Researcher: The target is a DinB-like domain-containing protein from the Bacteroidota/Chlorobiota group: MTARPRPEEYAPFYAGYIDAVPDVDLFETLETQPVELDQLLAEADPDYAYEPGKWAVLQVIQHMADTERVFAFRALWWARGETSPLAGFDQDDWMPHAPEQSLGEAFTEFLAIRASTLALFQPLAPEAWGRGGEASGHHMTVRAAAWVLAGHVEHHTRILRERYGLG

The starting nanobody, numbered sequentially, is: QVQLQESGGGLVQAGGSLRLSCAASGTTSSILVRGWYRQAPGKEREFVAAILRSGRTLYADSVKGRFTISRDNAKNTVYLQMNSLKPEDTAVYYCAVEEELTLDNERSIYWGQGTQVTVSS

Co-folded model of the target and the binder:
């Protein structure tokens, strides 16, 4: 079981996402999340938002896919020994450029991305998990990036249940 | 939207103690992190302490062992107990909450108005 990252492995404002990950093997979480999300989305209205100015269900799924690509790329970069600083991103700047998709298409994209994420992480040597670098002006390790992307899905899954009424 | 109300700042002698409070109201279900940052004159705002949804706590090295963060979930209130205060702890202390939008930048952190803490020698 890969251990939860220590606080020095990430900027404090990621702590909430990392905290959201259950105390089970990380790979168990990564394999379970697509199944739980599929069940949540089965009867979802893709255009529903729980209040004005909040993302619709479709936009939340697109954001989850985009975010996983970013953090998986950061993990790849550092796992391969790269140390050049990486740019940050702003999800609100990205959303207006999101493609027209059905909810099924967006979820299929998320599944493909998660399969890629698992393929990236499964063969990593133990020492690779502690490698890191700078993204958006802050230090982060491969381990922390993995927990952030898992915790981000945990967080949005909880919000989809609690605020969007799914499940 | 979350609304934050801070209290508890003031003037204190070195070695003394203060307790800061931050009450949150409004929609709090999306909050991941509650915490405190501080900003001394001419310096960047810096992290002080946080408490997570699980109850785990984080502290900056400069305050570890002297400051304690705690919460009262029934009151939606977070406390910062500051003991063994030093002149270098002098700053405006900001209550902060972080929601789901805080990837890669601090713009997704909601801030209180700030409360002045002054530690005299």
């Amino acid at each position: 079981m890969t251990a939860r990252p220590r606080p020095e492995e990430y900027a404090p404002f990621y702590a909430g996402y990392i905290d959201a990950v259950p105390d089970v093997d990380l790979f168990e979480t990564l394999e379970t999340q697509p199944v739980e999300l599929d069940q949540l989305l089965a009867e979802a209205d893709p255009d529903y938002a729980y209040e004005p100015g909040k993302w619709a269900v479709l936009q939340v799924i697109q954001h989850m896919a985009d975010t996983e690509r970013v953090f998986a790329f950061r993990a790849l970069w550092w796992a391969r020994g790269e140390t050049s600083p990486l740019a940050g991103f702003d999800q609100d700047d990205w959303m207006p450029h999101a493609p027209e998709q059905s909810l099924g298409e967006a979820f299929t994209e998320f599944l493909a991305i998660r399969a890629s994420t698992l393929a990236l992480f499964q063969p990593l040597a133990p020492e690779a998990w502690g490698r890191g670098g700078e993204a958006s002006g802050h230090h982060m390790t491969v381990r922390a990036a993995a927990w952030v992307l898992a915790g981000h899905v945990e967080h949005h899954t909880r919000i989809l249940r609690e605020r969007y009424g799914l499940g | 939207q979350v609304q934050l109300q801070e209290s508890g700042g003031g003037l204190v002698q070195a070695g003394g103690s203060l307790r800061l409070s931050c009450a949150a109201s409004g929609t709090t279900s999306s909050i991941l992190v509650r915490g405190w940052y501080r900003q001394a004159p001419g310096k960047e705002r810096e992290f002080v302490a946080a408490i997570l949804r699980s109850g785990r706590t984080l502290y900056a090295d400069s305050v570890k062992g002297r400051f304690t963060i705690s919460r009262d979930n029934a009151k939606n209130t977070v406390y910062l107990q500051m003991n063994s205060l030093k002149p270098e702890d002098t700053a405006v202390y900001y209550c902060a909450v972080e929601e789901e939008l805080t990837l890669d930048n601090e713009r997704s952190i909601y801030w209180g108005q700030g409360t002045q803490v002054t530690v005299s020698s």

Modeller: All structures and binding changes here come from computational prediction, not measurement.

Researcher: The first step puts lysine in place of the binder's Arg107, in CDR3. Is this variant predicted to bind better?

Modeller: Yes, predicted better, and it becomes the template. Both side chains are positive and form a salt bridge with the target's Asp90, so the contacts don't explain the gain.

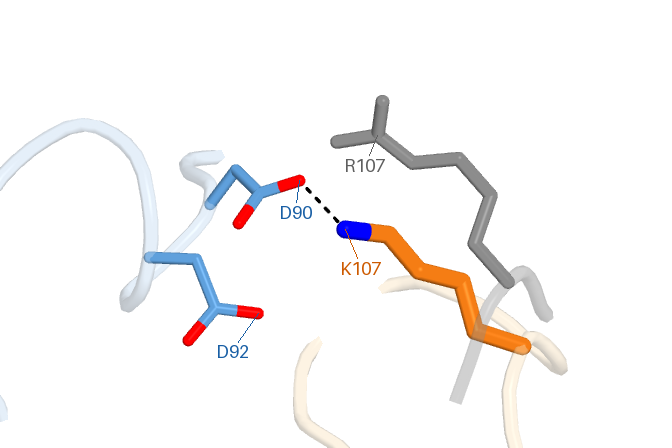
Lysine in place of Arg107 near target Asp90 and Asp92, with the old side chain gray, the new one orange and target residues blue. Each close-up shows one of several predicted models, with close polar atoms joined by dashes; the text counts only contacts that most of the models share.

Researcher: Take isoleucine in place of Leu52 and leucine in place of Arg56, both in CDR2, with aspartate in place of CDR3's Glu106. Does that beat the template?

Modeller: No, it's a far poorer binder in the prediction, which cannot place it reliably. In the template, Leu52 rests on target Ala15 and Asp19, Glu106 on Phe13, and Arg56 pairs with Asp19 and Asp23. Leucine cannot make those salt bridges, a plausible cause, though the substitutions aren't separated.

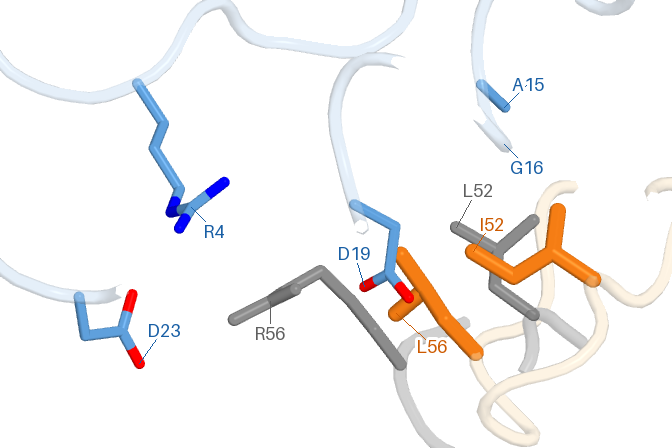
Isoleucine in place of Leu52 and leucine in place of Arg56, with target Ala15, Asp19 and Asp23.

Researcher: Does proline in place of Arg53, in CDR2, improve predicted binding?

Modeller: No, it makes it much worse. Arg53 lies against target Arg158, and its backbone hydrogen-bonds to Asp19. Proline only grazes Arg158 and has no amide hydrogen to donate. The binder also loses Ser54's backbone bond to Asp19 and Arg56's bridge to Asp23, suggesting a distorted loop.

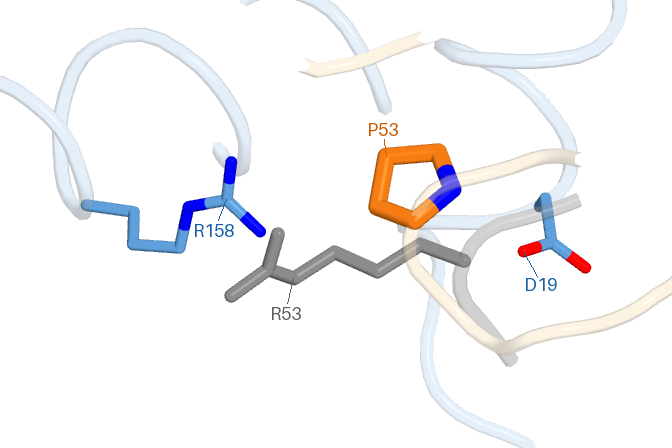
Proline in place of Arg53, with target Asp19 and Arg158.

Researcher: With tryptophan in place of Arg53 and tyrosines in place of Arg56 and Lys107, is the prediction better?

Modeller: No, far worse, with no dependable binding arrangement. Aromatic rings cannot replace the salt bridges from Arg56 to target Asp19 and Asp23, or from Lys107 to Asp90. Their bulk may also matter.

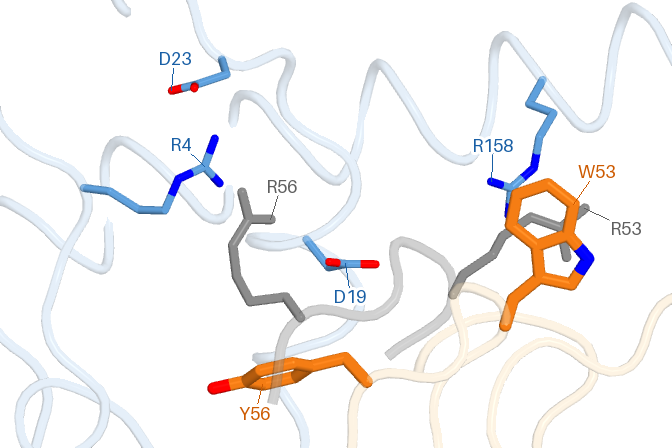
Tryptophan in place of Arg53 and tyrosine in place of Arg56, with target Asp19, Asp23 and Arg158.

Researcher: Consider glutamate in place of CDR1's Ser29, plus isoleucine in place of Glu98 and aspartate in place of Leu101 in CDR3. Is that a better binder?

Modeller: Yes, it's predicted to be, and all three carry forward. Glu29 brushes target Arg163, where serine had no stable contact. Ile98 packs against Phe13, which glutamate hardly reached, and a hydrocarbon side chain suits that ring. Asp101 trades leucine's contacts with Gly16, Tyr17 and His155 for a backbone bond to Gln91. The binder's Glu100 also gains a bridge to Arg163. No single substitution can take the credit.

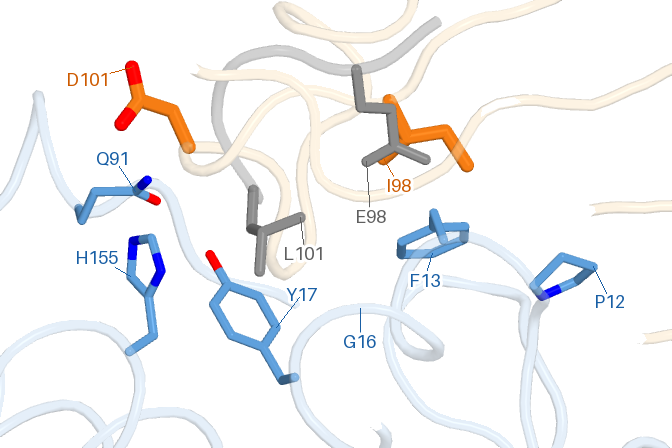
Isoleucine in place of Glu98 and aspartate in place of Leu101, with target Phe13, Tyr17 and Gln91.

Researcher: Do arginine in place of Ser54, aspartate in place of Arg56 and serine in place of CDR3's Asn105 help?

Modeller: No, predicted binding is much worse. Arg54 still hydrogen-bonds to target Asp19, but Asp56 puts a negative charge beside that acid and gives up the salt bridges. Ser105 loses asparagine's hydrogen bond to Gln91. The charge reversal is a likely contributor.

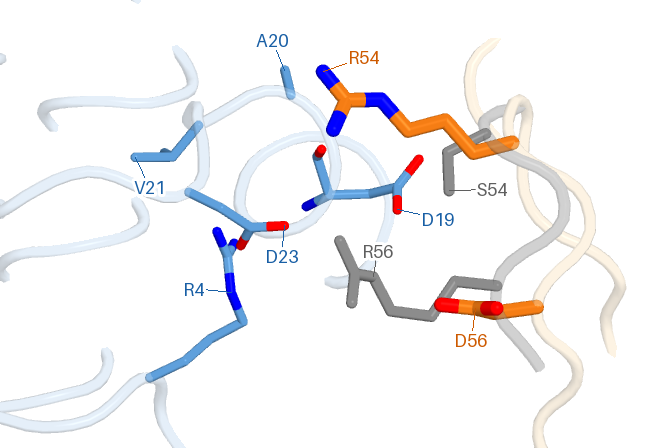
Arginine in place of Ser54 and aspartate in place of Arg56, with target Asp19 and Asp23.

Researcher: Is glycine in place of Arg53 predicted to be better?

Modeller: No, predicted worse. It removes a positive charge near target Arg158 and makes a backbone bond to Asp19, so the contacts don't account for the loss. Glycine may leave the loop too flexible.

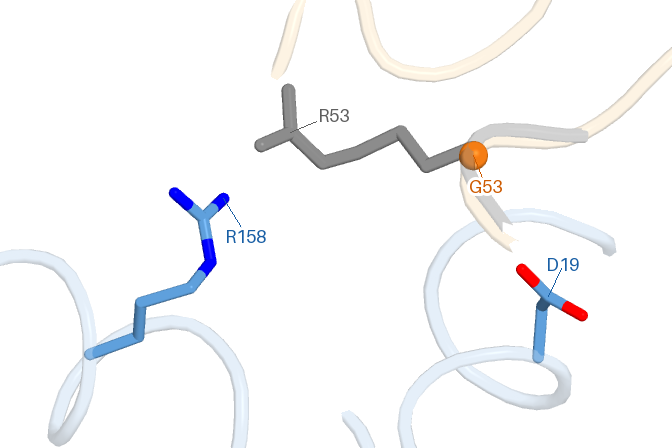
Glycine in place of Arg53, with target Asp19 and Arg158.

Researcher: Does glutamate in place of Arg56, alone, outperform the template?

Modeller: No, it's modelled as a poorer binder. Arginine bridges target Asp19 and Asp23, while glutamate scarcely reaches Asp19. Pairing with those acids apparently outweighs arginine's closeness to the target's positive Arg4.

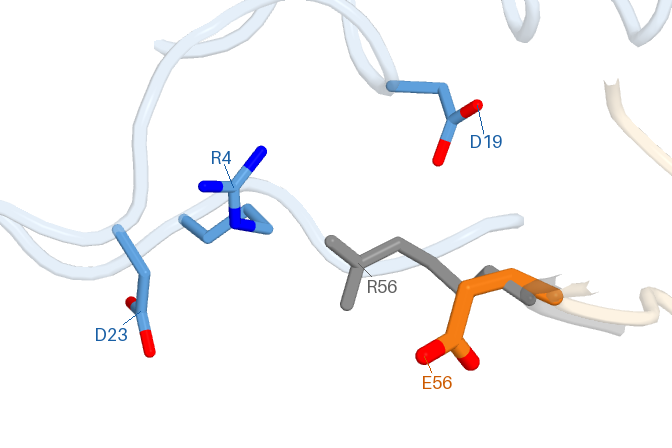
Glutamate in place of Arg56, with target Arg4, Asp19 and Asp23.

Researcher: Do arginine in place of CDR1's Leu32 and aspartate in place of CDR3's Thr102 improve binding?

Modeller: No, they worsen it in the prediction. Leu32 covers target Gly16 and Tyr17, whereas arginine keeps only Tyr17. Asp102 makes firmer contact with Phe13 and Tyr17 than threonine, but the binder's Glu100 loses its bridge to Arg163. Two new charges beside aromatic rings may be costly to shield from water.

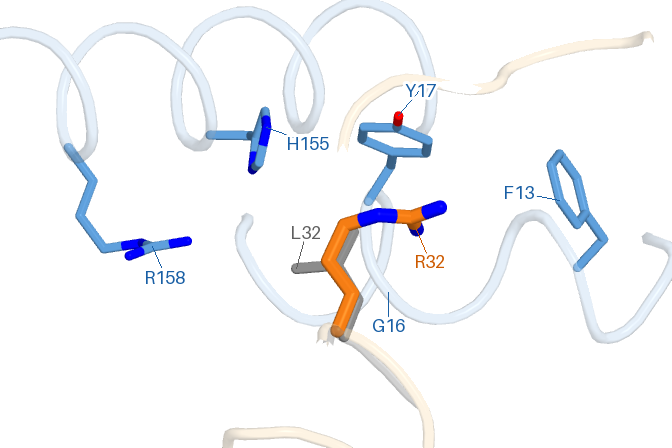
Arginine in place of Leu32, with target Gly16 and Tyr17.

Researcher: Is aspartate in place of Glu100, in CDR3, predicted to be better?

Modeller: No, predicted comparable, so glutamate stays. The shorter acid keeps the backbone bond to target Tyr17 and adds a hydrogen bond to His155. It loses the bridge to Arg163, but the binder's Glu29 takes that over, perhaps compensating.

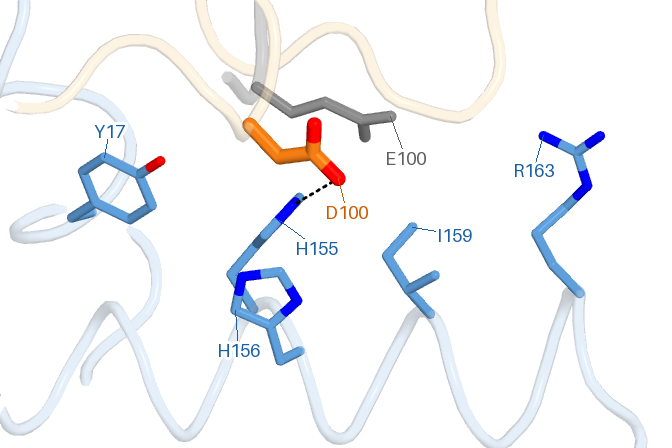
Aspartate in place of Glu100, with target Tyr17, His155 and Arg163.

Researcher: How do valine in place of Thr102, tyrosine in place of Asn105 and valine in place of Glu106 compare with the template?

Modeller: They give a poorer predicted binder. Val102 gains a backbone bond to target Tyr17, Tyr105 leans on Asp90 and Val106 on Phe13. However, the hydrogen bonds from Asn105 to Gln91 and Glu106 to His138 disappear, and the new packing may not repay them.

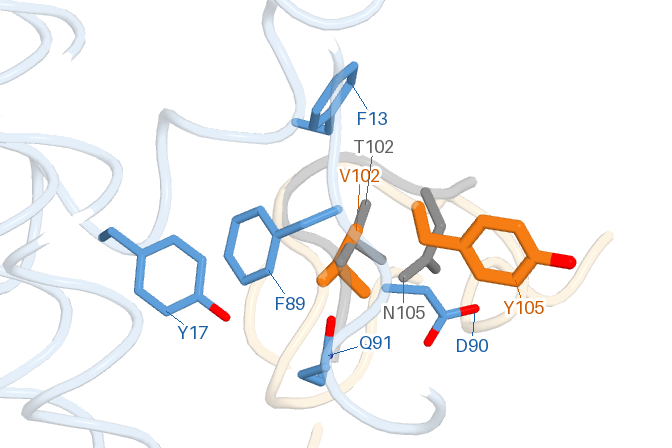
Valine in place of Thr102 and tyrosine in place of Asn105, with target Tyr17, Asp90 and Gln91.

Researcher: Do proline in place of Leu52 and lysine in place of Glu106 improve binding?

Modeller: Yes, by the prediction, making this the template. Pro52 keeps leucine's contact with target Asp19 but not Ala15. Position 106 leaves His138, and its lysine lies along Gln91 and bridges Asp92. A positive charge suits that acidic loop, although proline's share of the gain is unknown.

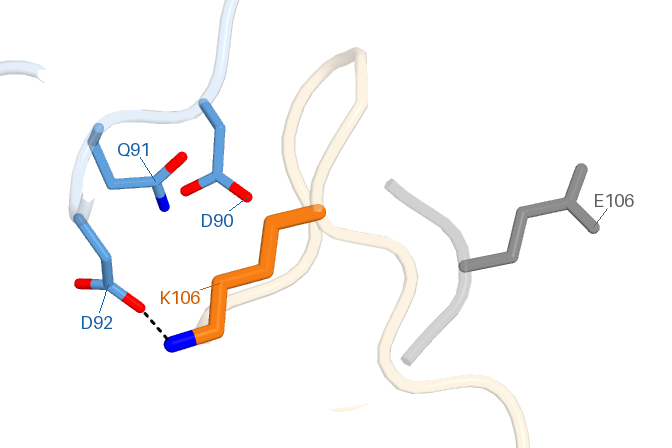
Lysine in place of Glu106 near target Gln91 and Asp92, with the old binder overlaid on the new pose.

Researcher: With valine in place of CDR2's Tyr59, isoleucine in place of Thr102 and glutamine in place of Lys107, is the prediction better?

Modeller: No, far worse. Tyr59's faint contact with target Pro7 vanishes. Ile102 keeps its backbone bond to Tyr17, but positions 102 and 107 both stop packing against Phe13. Uncovering that ring may contribute.

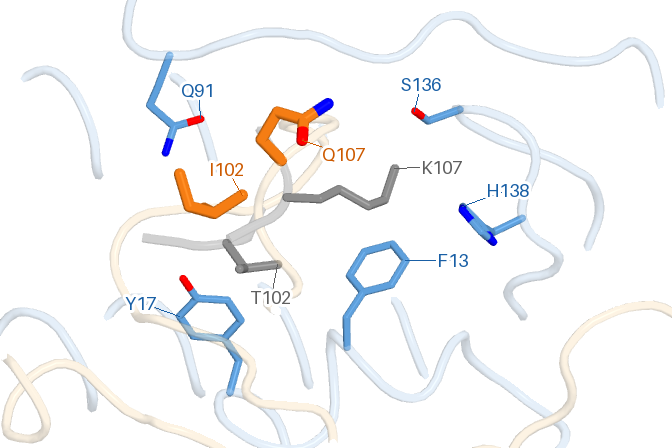
Isoleucine in place of Thr102 and glutamine in place of Lys107, with target Phe13 and Tyr17.

Researcher: Does proline in place of Leu103, in CDR3, make a better binder?

Modeller: No, it's expected to be a much poorer one. Leucine fills a largely aromatic pocket formed by target Tyr14, Tyr17, Thr67, Phe71, Phe89, Gln91 and His152. Proline loses Tyr14 and Gln91, and the binder's Glu100 loses its backbone bond to Tyr17. The short, rigid ring probably underfills the pocket and reshapes the loop.

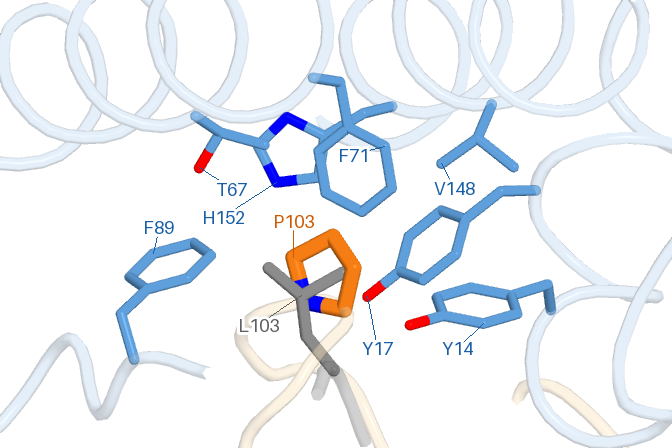
Proline in place of Leu103, with target Tyr14, Tyr17, Phe71, Phe89 and His152.

Researcher: Do leucine in place of Pro52 and glycines in place of Tyr59 and Ile98 improve binding?

Modeller: No, predicted binding falls sharply. Leu52 regains target Ala15, but the glycines give up Pro7 and Phe13, and the binder's Leu103 loses Phe89. Earlier templates tolerated Leu52, so the glycines seem likelier causes, perhaps by loosening the nanobody's structure.

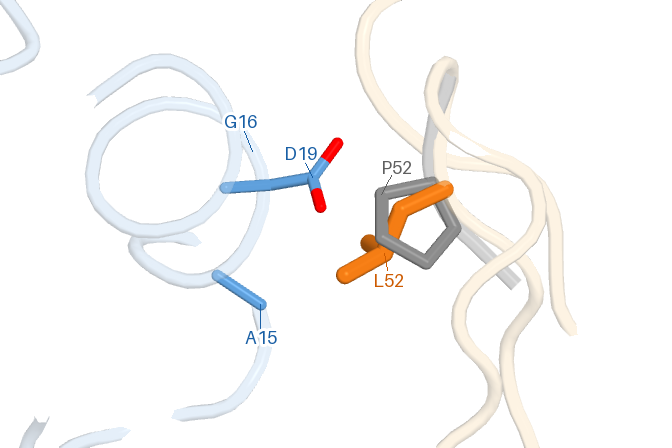
Leucine in place of Pro52, with target Ala15 and Asp19.

Researcher: Which design is best overall?

Modeller: The template with Glu29, Pro52, Ile98, Asp101, Lys106 and Lys107, predicted to bind far better than the start, with a confidently modelled interface: QVQLQESGGGLVQAGGSLRLSCAASGTTESILVRGWYRQAPGKEREFVAAIPRSGRTLYADSVKGRFTISRDNAKNTVYLQMNSLKPEDTAVYYCAVIEEDTLDNKKSIYWGQGTQVTVSS

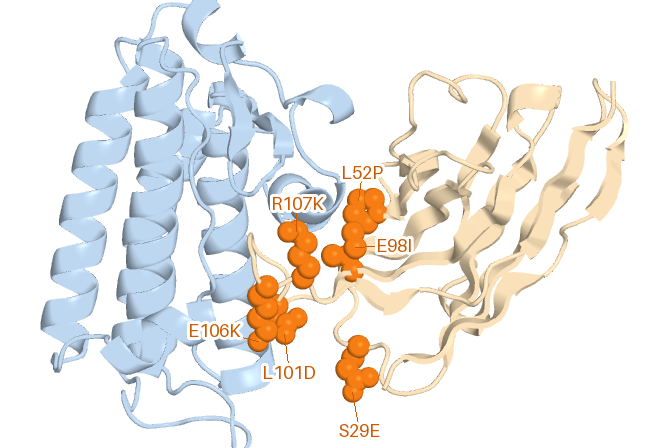
The final complex, with the target pale blue, the binder pale orange and side chains differing from the start as orange spheres.

Researcher: What does this target want from a binder?

Modeller: The predictions favor leucine at 103 in the aromatic pocket, and arginine at 56 facing target Asp19 and Asp23. Lysine beats arginine at 107, and either acid serves at 100, beside target His155.

The best design also has Ile98, Thr102 and Lys107 against the target's Phe13, Leu32 on Tyr17, Lys106 paired with Asp92, and Ser54 hydrogen-bonded to Asp19, though these contacts are not tested in isolation. The binder's Asp104, never varied, bridges target Arg74.

The predictions argue against an acid at 56, proline or glycine at 53, and proline at 103. More tentatively, they disfavor combinations that strip side chains from Phe13 or remove the hydrogen bonds made by binder positions 105 and 106 without a polar replacement.